# A nanobody against a Photorhabdus tautomerase-like protein

The nanobody covers the end of a helix and the neighbouring loops on a 4-oxalocrotonate tautomerase-like domain-containing protein from Photorhabdus. This surface mixes prolines and other hydrophobic residues with glutamates and exposed backbone.

Target sequence: MPIIEYLSLEPAPPEAFLKTICDRIQVILQLAPNHVWSFWHPIDPACFFKPDWETASASAPLVKIRCKSTYSNQAVQDIITCVANGIVEVFGVNRDEIYIVVDRVHPDHLFVRGQLWSQ

Starting nanobody: EVQLVESGGGLVQPGGSLRLSCAASGFTFSDYAMYWVRQAPGKGLEWVATIIWNGGHQYYVDSVKGRFTISRDNAKKSLYLQMNSLRAEDTAVYYCARPNFDNGRVDNLLEALHYRGQGTLVTVSS

Predicted starting complex, target first:
């Protein structure tokens, strides 16, 4: 079950953005409905330091993704691309300014459906 | 069906002004960044300006900075380009555009701008 977190100067994304990206990922991973979650974290400008590398596209959110270690490398790459393209659709930023990191969840490090997840 | 209809083009002298409009329908306009792109005679597409979904940030190609202003009205589902201090090099067909990454395989922004209208011609001539 992927969890996507966005850190952004924007107080909120467009109304449908979070659901739309989660729905696309659900199709990519062939998951049942409601098995992809996402959260928007607005950052106070006083607590934010993310200068552009070489372009003026500074408004893109920083993205952190957690998913189970059992997903294939191709599936993880498809999730990353899906999120990146969704950000371009909404923010119109240069893809070169988008940063997405994926952390893989180890078996026995997840409590879900009332128990520890073991592979 | 996604539809974009540009208007406001015409013939203008150097130093003149025009305001382009784009009417959008068939999608939730306020969910998307929107673009102006142009095609000069015998040239490829050139990106001109971008505005984010809520209108809070705008970006411009260097050749138009300070002269052109992109804006949007989400309640009216409309995109605008105010063009001031027009030059002969601004002569082009101007298109309103929206990105499409439905299959997730497009790496080039201009290729991703699948949804474009038929364009409006701007001619800057003495």
């Amino acid at each position: 079950m992927p969890i996507i977190e966005y850190l952004s100067l924007e107080p909120a994304p467009p109304e449908a953005f979070l659901k739309t990206i989660c729905d696309r990922i659900q199709v990519i991973l062939q998951l049942a409905p409601n098995h992809v979650w996402s959260f928007w974290h607005p950052i106070d400008p006083a607590c934010f330091f993310k200068p552009d590398w070489e372009t003026a596209s500074a408004s893109a959110p920083l993205v952190k993704i957690r998913c189970k270690s059992t997903y294939s490398n191709q599936a993880v790459q498809d999730i990353i691309t899906c999120v990146a393209n969704g950000i371009v659709e909404v923010f119109g930023v240069n893809r070169d300014e988008i940063y997405i990191v994926v952390d893989r969840v180890h078996p026995d490090h997840l409590f879900v459906r009332g128990q520890l997840w073991s592979q | 069906e996604v539809q974009l209809v540009e208007s406001g083009g015409g013939l203008v002298q150097p130093g003149g002004s025009l305001r382009l409009s784009c009417a959008a329908s068939g999608f939730t306009f306020s969910d998307y960044a929107m673009y102006w792109v142009r095609q000069a005679p015998g040239k490829g597409l050139e990106w001109v300006a971008t505005i984010i979904w809520n209108g809070g940030h705008q970006y411009y190609v260097d050749s138009v900075k300070g002269r052109f202003t992109i804006s949007r009205d989400n309640a009216k589902k409309s995109l605008y380009l105010q063009m001031n201090s027009l030059r002969a090099e601004d002569t082009a067909v101007y298109y309103c555009a929206r990105p499409n990454f439905d299959n997730g395989r497009v790496d080039n922004l201009l290729e991703a701008l699948h949804y474009r209208g038929q364009g409006t011609l701007v001619t800057v001539s003495s």

Numbering is sequential along each chain, with no antibody scheme. At the start, CDR1 lies against target P14, E89 and V90, CDR2 spans from target E10 and F91 to the loop around S57, and CDR3 meets the helix at target N85, V88 and E89. All structures and binding effects described here are computed predictions, not measurements. Each variant mutates the baseline, meaning the best nanobody so far.

## 1. Positions 53, 56 and 99

W to Y at position 53, G to N at 56 and P to I at 99 together give a better predicted binder. Y53 keeps the tryptophan's contacts with target P13, P14, V90 and F91, trading its packing against E10 for a hydrogen bond to the A12 backbone. N56 adds a hydrogen bond to target E10. I99 only grazes the helix where proline rested on target E89, and binder G104 loses its backbone bond to target N85. The new polar contacts may explain the gain, and all three mutations enter the baseline.

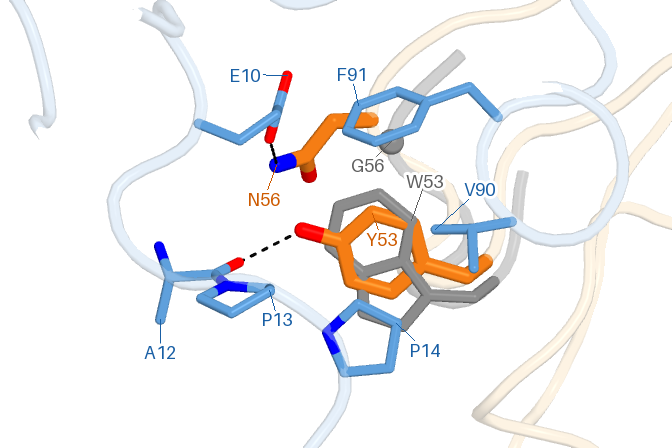
W to Y at 53 and G to N at 56 near target E10, A12 and P14, with old side chains gray, new ones orange and target residues blue. Only one of the repeated predictions is pictured each time, with dashes for its possible hydrogen bonds; the text goes by what most predictions agree on, which may be fewer bonds.

## 2. Position 101

F to R at position 101 leaves predicted binding about the same. The ring's contacts with target N85, V88 and E89 go, and arginine lies against target R24 despite their like charges. Binder I99 settles onto target V88, which may compensate. The baseline keeps F101.

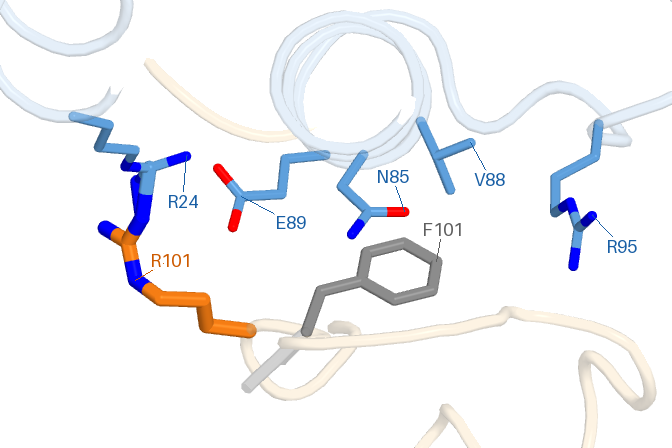
F to R at 101, with target R24, N85, V88 and E89.

## 3. Positions 31 and 54

D to E at position 31 with N to Y at 54 is expected to hurt badly. In the baseline, D31 touches target P14 and N54 hydrogen-bonds to target E10. The variant cannot be placed reliably, so crowding of that polar contact by tyrosine is only a guess.

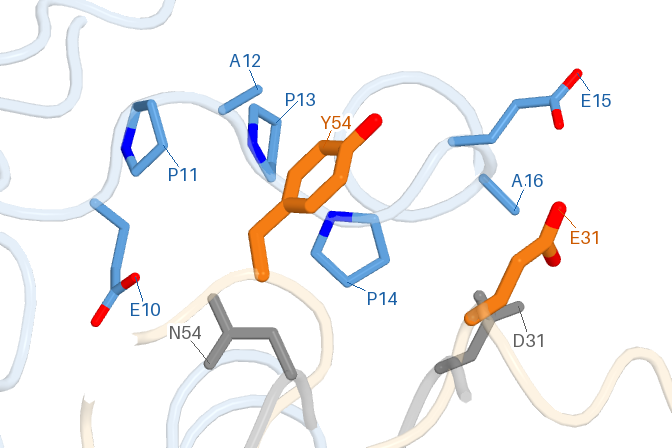
D to E at 31 and N to Y at 54, beside the target loop from E10 to A16.

## 4. Positions 32, 59 and 104

With Y to V at position 32, Y to W at 59 and G to P at 104, the nanobody is predicted to bind far worse. The two tyrosines normally rest on target E89 and on target A56 and S57, respectively, while G104 skims target N85. No dependable complex emerges to separate lost packing from added bulk or a constrained backbone.

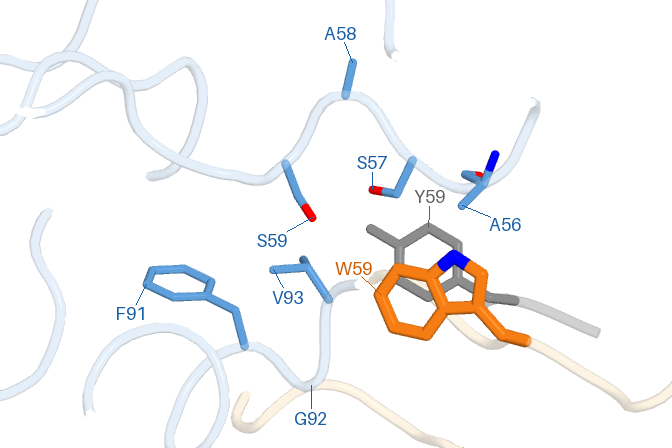
Y to W at 59, near target A56, S57 and F91.

## 5. Positions 33 and 99

A to F at position 33 plus I to V at 99 comes out far behind in the prediction. Binder A33 sits against target F91 and makes backbone-to-backbone hydrogen bonds with target E89 and V90, whereas I99 hardly reaches the helix. The new geometry is uncertain, but a phenyl ring could force those backbones apart.

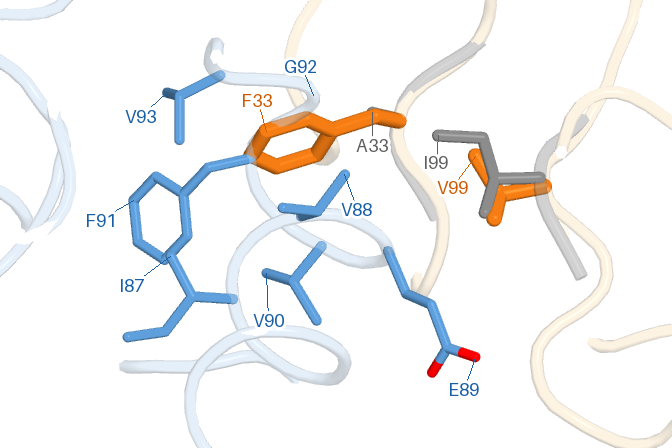
A to F at 33 and I to V at 99, laid onto the earlier design's pose beside target V88 to G92.

## 6. Positions 33, 57 and 104

A to I at position 33, H to N at 57 and G to L at 104 make a much poorer predicted binder, with no trustworthy placement. Bulk at 33 is again a suspect. However, the mutations also replace H57, which hydrogen-bonds to target E10, and the flexible glycine near target N85.

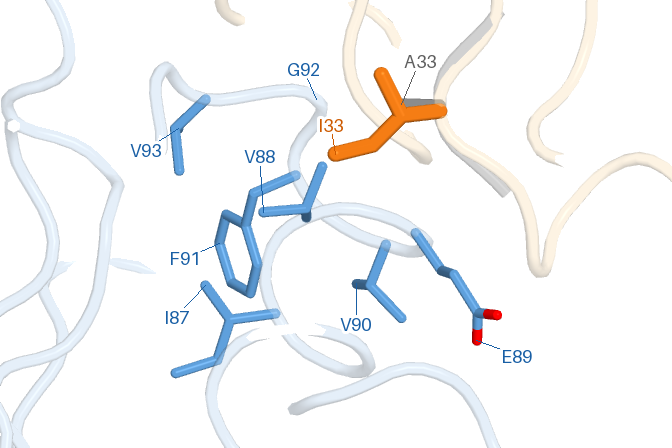
A to I at 33, overlaid on the earlier design's pose with target E89, V90 and F91.

## 7. Position 59

Y to T at position 59 is expected to help. Tyrosine lies against target A56 and S57, while threonine touches only S57. Elsewhere, binder I52 gains contact with target E10, and G104 recovers its bond to target N85. The smaller side chain may let the loops seat more comfortably, and T59 joins the baseline.

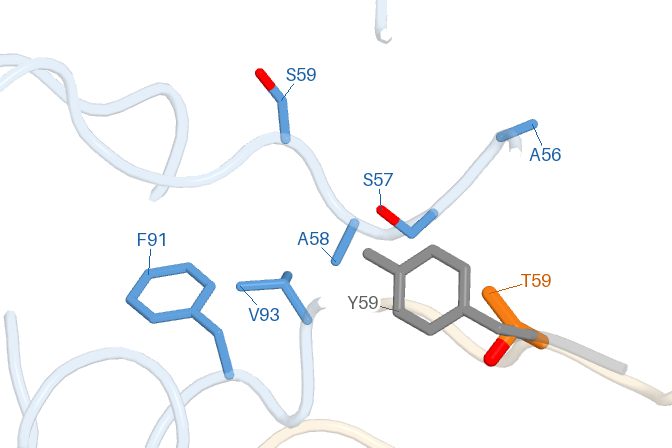
Y to T at 59, next to target A56, S57 and A58.

## 8. Positions 31 and 56

The variant with D to L at position 31 and N to S at 56 is expected to be a weaker binder. Leucine extends the contact with target P14 to A16 and F17, and serine preserves the bond to target E10. Binder G104 loses its bond to target N85, but the local contacts do not explain the decline. Neither mutation is kept.

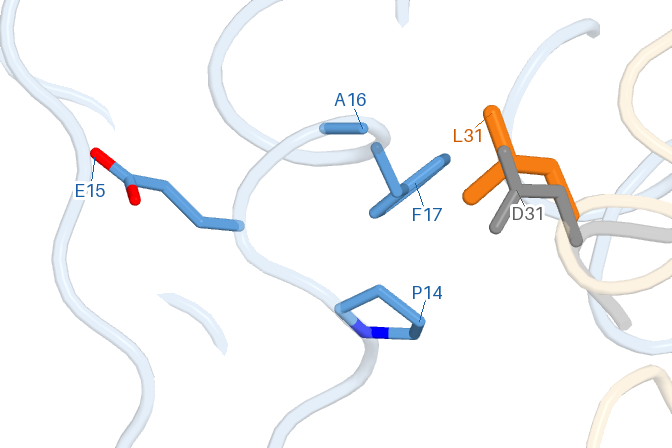
D to L at 31, with target P14, A16 and F17.

## 9. Positions 30 and 33

S to G at position 30 and A to G at 33 are together expected to hurt greatly. Residue 30 still brushes target P14. G33 retains the backbone bonds but loses alanine's contact with target F91, and binder G104 lets go of target N85. The missing methyl group and a floppier CDR1 are both plausible causes.

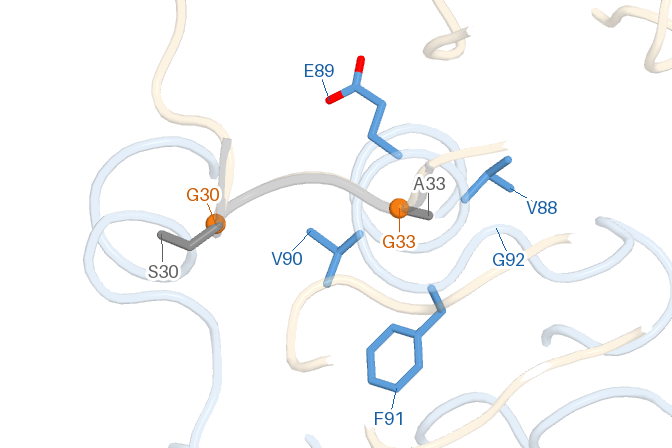
A to G at 33 and S to G at 30, with target V88 to G92.

## 10. Position 35

Y to L at position 35 comes out level in the prediction. Tyrosine's marginal contact with target V88 and G92 disappears, while binder I99 closes onto V88. Little seems to be at stake in this exchange, and Y35 stays.

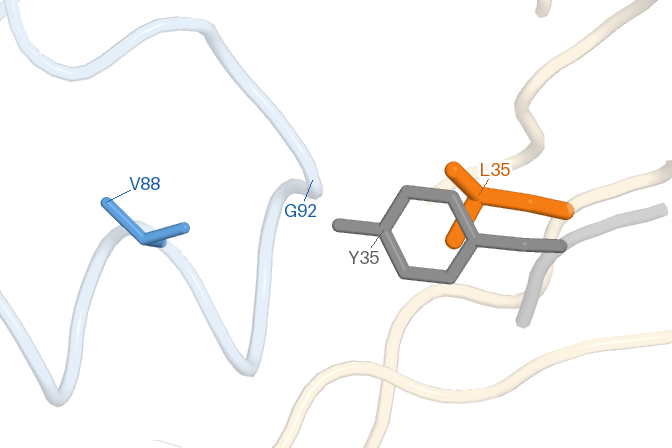
Y to L at 35, near target V88 and G92.

## 11. Positions 35 and 53

Y to D at both positions 35 and 53 yields a far poorer predicted binder. Y35 is peripheral, but Y53 nestles against target P13, P14, V90 and F91. Although no convincing complex is modelled, a short carboxylate seems ill suited to that hydrophobic patch, particularly with target E10 nearby.

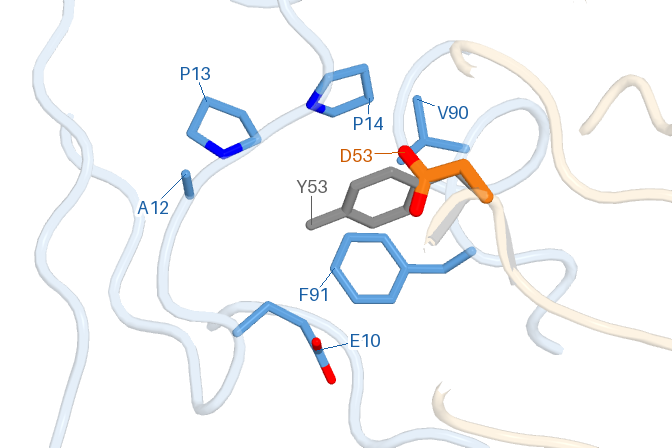
Y to D at 53, laid onto the earlier design's pose among target E10, P13, P14, V90 and F91.

## 12. Positions 33 and 101

Combining A to F at position 33 with F to N at 101 puts the variant far behind in the prediction. Its binding geometry is unresolved. Since arginine can replace the F101 ring on the target helix without evident cost, suspicion falls more on crowding at 33, though asparagine is not tested alone.

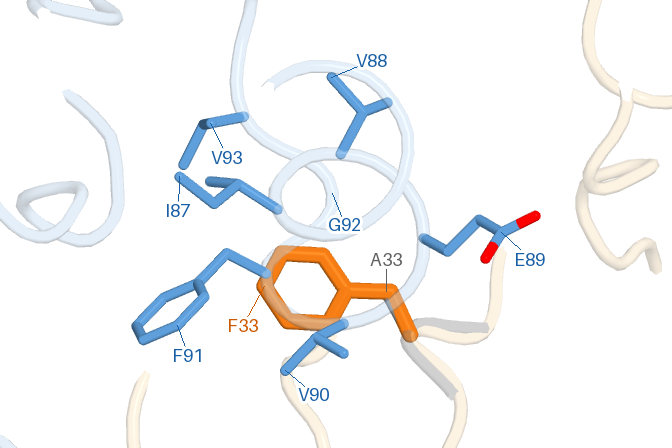
A to F at 33, superimposed on the earlier design's pose by target E89, V90 and F91.

## 13. Positions 31 and 50

With D to Y at position 31 and T to V at 50, the nanobody is predicted to bind better. Where aspartate meets only target P14, tyrosine also covers F17 and V90, a nonpolar surface suited to a ring. V50 touches target G92 more lightly than threonine does, and binder Y35 gains a hydrogen bond to that glycine's backbone. Either mutation could contribute, and both pass into the baseline.

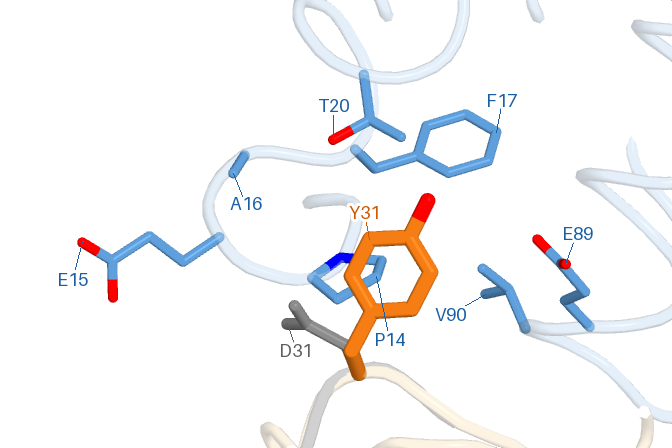
D to Y at 31, with target P14, F17 and V90.

## 14. Positions 32, 53 and 54

Y to H at position 32, Y to N at 53 and N to S at 54 are expected to make a much weaker binder. The original residues supply packing on target E89, cover for the proline patch and a bond to target E10. No reliable arrangement shows what survives, but losing the ring at 53 is a plausible cause shared with variant 11.

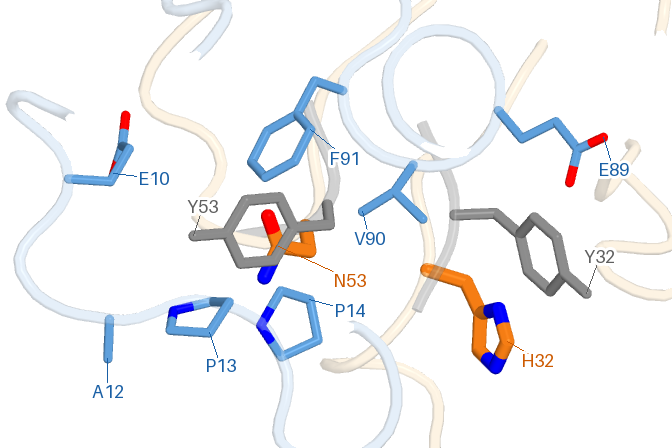
Y to N at 53 and Y to H at 32, with target P13, P14, E89 and F91.

## 15. Position 56

N to S at position 56 alone makes no appreciable difference to predicted binding. Both side chains hydrogen-bond to target E10, and the variant adds contacts from binder H57 and T59 to target A58 and S57. This points toward leucine as the problem in variant 8, although the baseline has since changed. N56 remains.

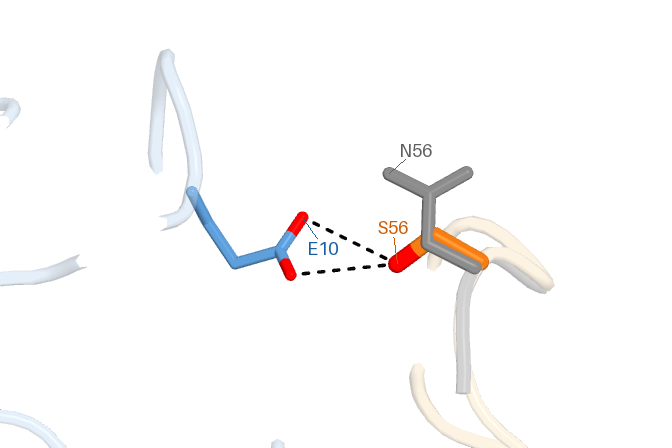
N to S at 56, beside target E10.

## 16. Positions 57 and 109

The variant with H to Y at position 57 and L to F at 109 is predicted to bind about as well as the baseline. Tyrosine gives up histidine's bond to target E10 for one to the target S57 backbone and lies against S57 and A58, apparently an even trade. Neither residue at 109 makes lasting contact with the target. The baseline stands.

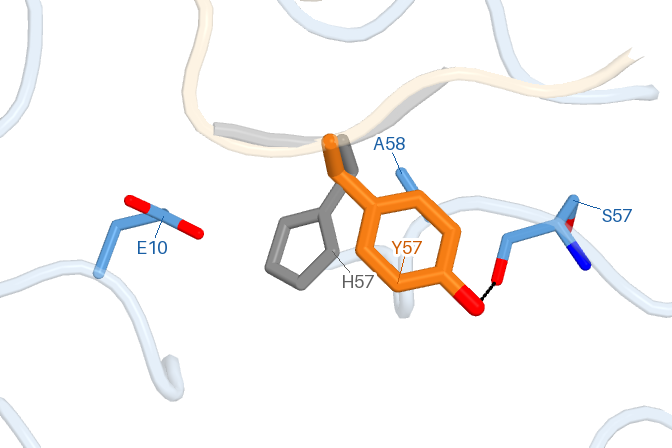
H to Y at 57, with target E10, S57 and A58.

## 17. Position 33

A to K at position 33 is expected to hurt severely. With this single mutation, the nanobody no longer has a credible placement. Lysine might seem a good partner for target E89, but the closely paired backbones at A33 probably leave no room for it.

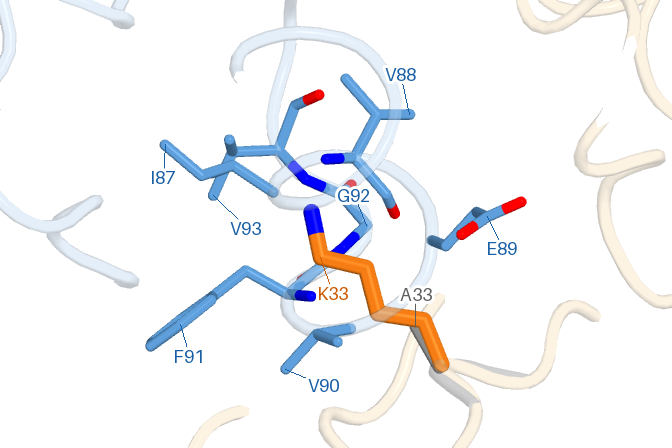
A to K at 33, laid onto the earlier design's pose against target E89, V90 and F91.

## What this target wants

The best design is variant 13, which carries Y31, V50, Y53, N56, T59 and I99. It is predicted to bind far better than the start, with moderate confidence in the modelled interface.

Final nanobody: EVQLVESGGGLVQPGGSLRLSCAASGFTFSYYAMYWVRQAPGKGLEWVAVIIYNGNHQTYVDSVKGRFTISRDNAKKSLYLQMNSLRAEDTAVYYCARINFDNGRVDNLLEALHYRGQGTLVTVSS

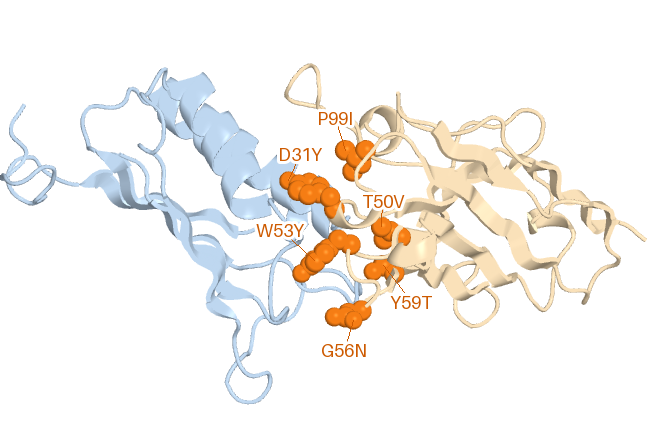
The whole final complex, with the target pale blue, the binder pale orange and side chains that differ from the start as orange spheres.

The predictions favor a binder that hydrogen-bonds to the target backbone at E89 and V90 and surrounds those bonds with aromatic packing. Alanine suits binder position 33, and tyrosine suits 53 on the target's proline patch. Tyrosine at 31, tested only alongside V50, extends the cover to target F17. Binder Y32, I99 and F101 line the helix, though the ring at 101 is replaceable.

Around target E10, the favored design offers hydrogen-bond donors at binder positions 54, 56 and 57, with some latitude at the last two. Threonine is preferred to tyrosine at 59. The predictions argue most directly against a large side chain at 33 and, from combined mutations, against glycines at 30 and 33 or a small polar residue at 53.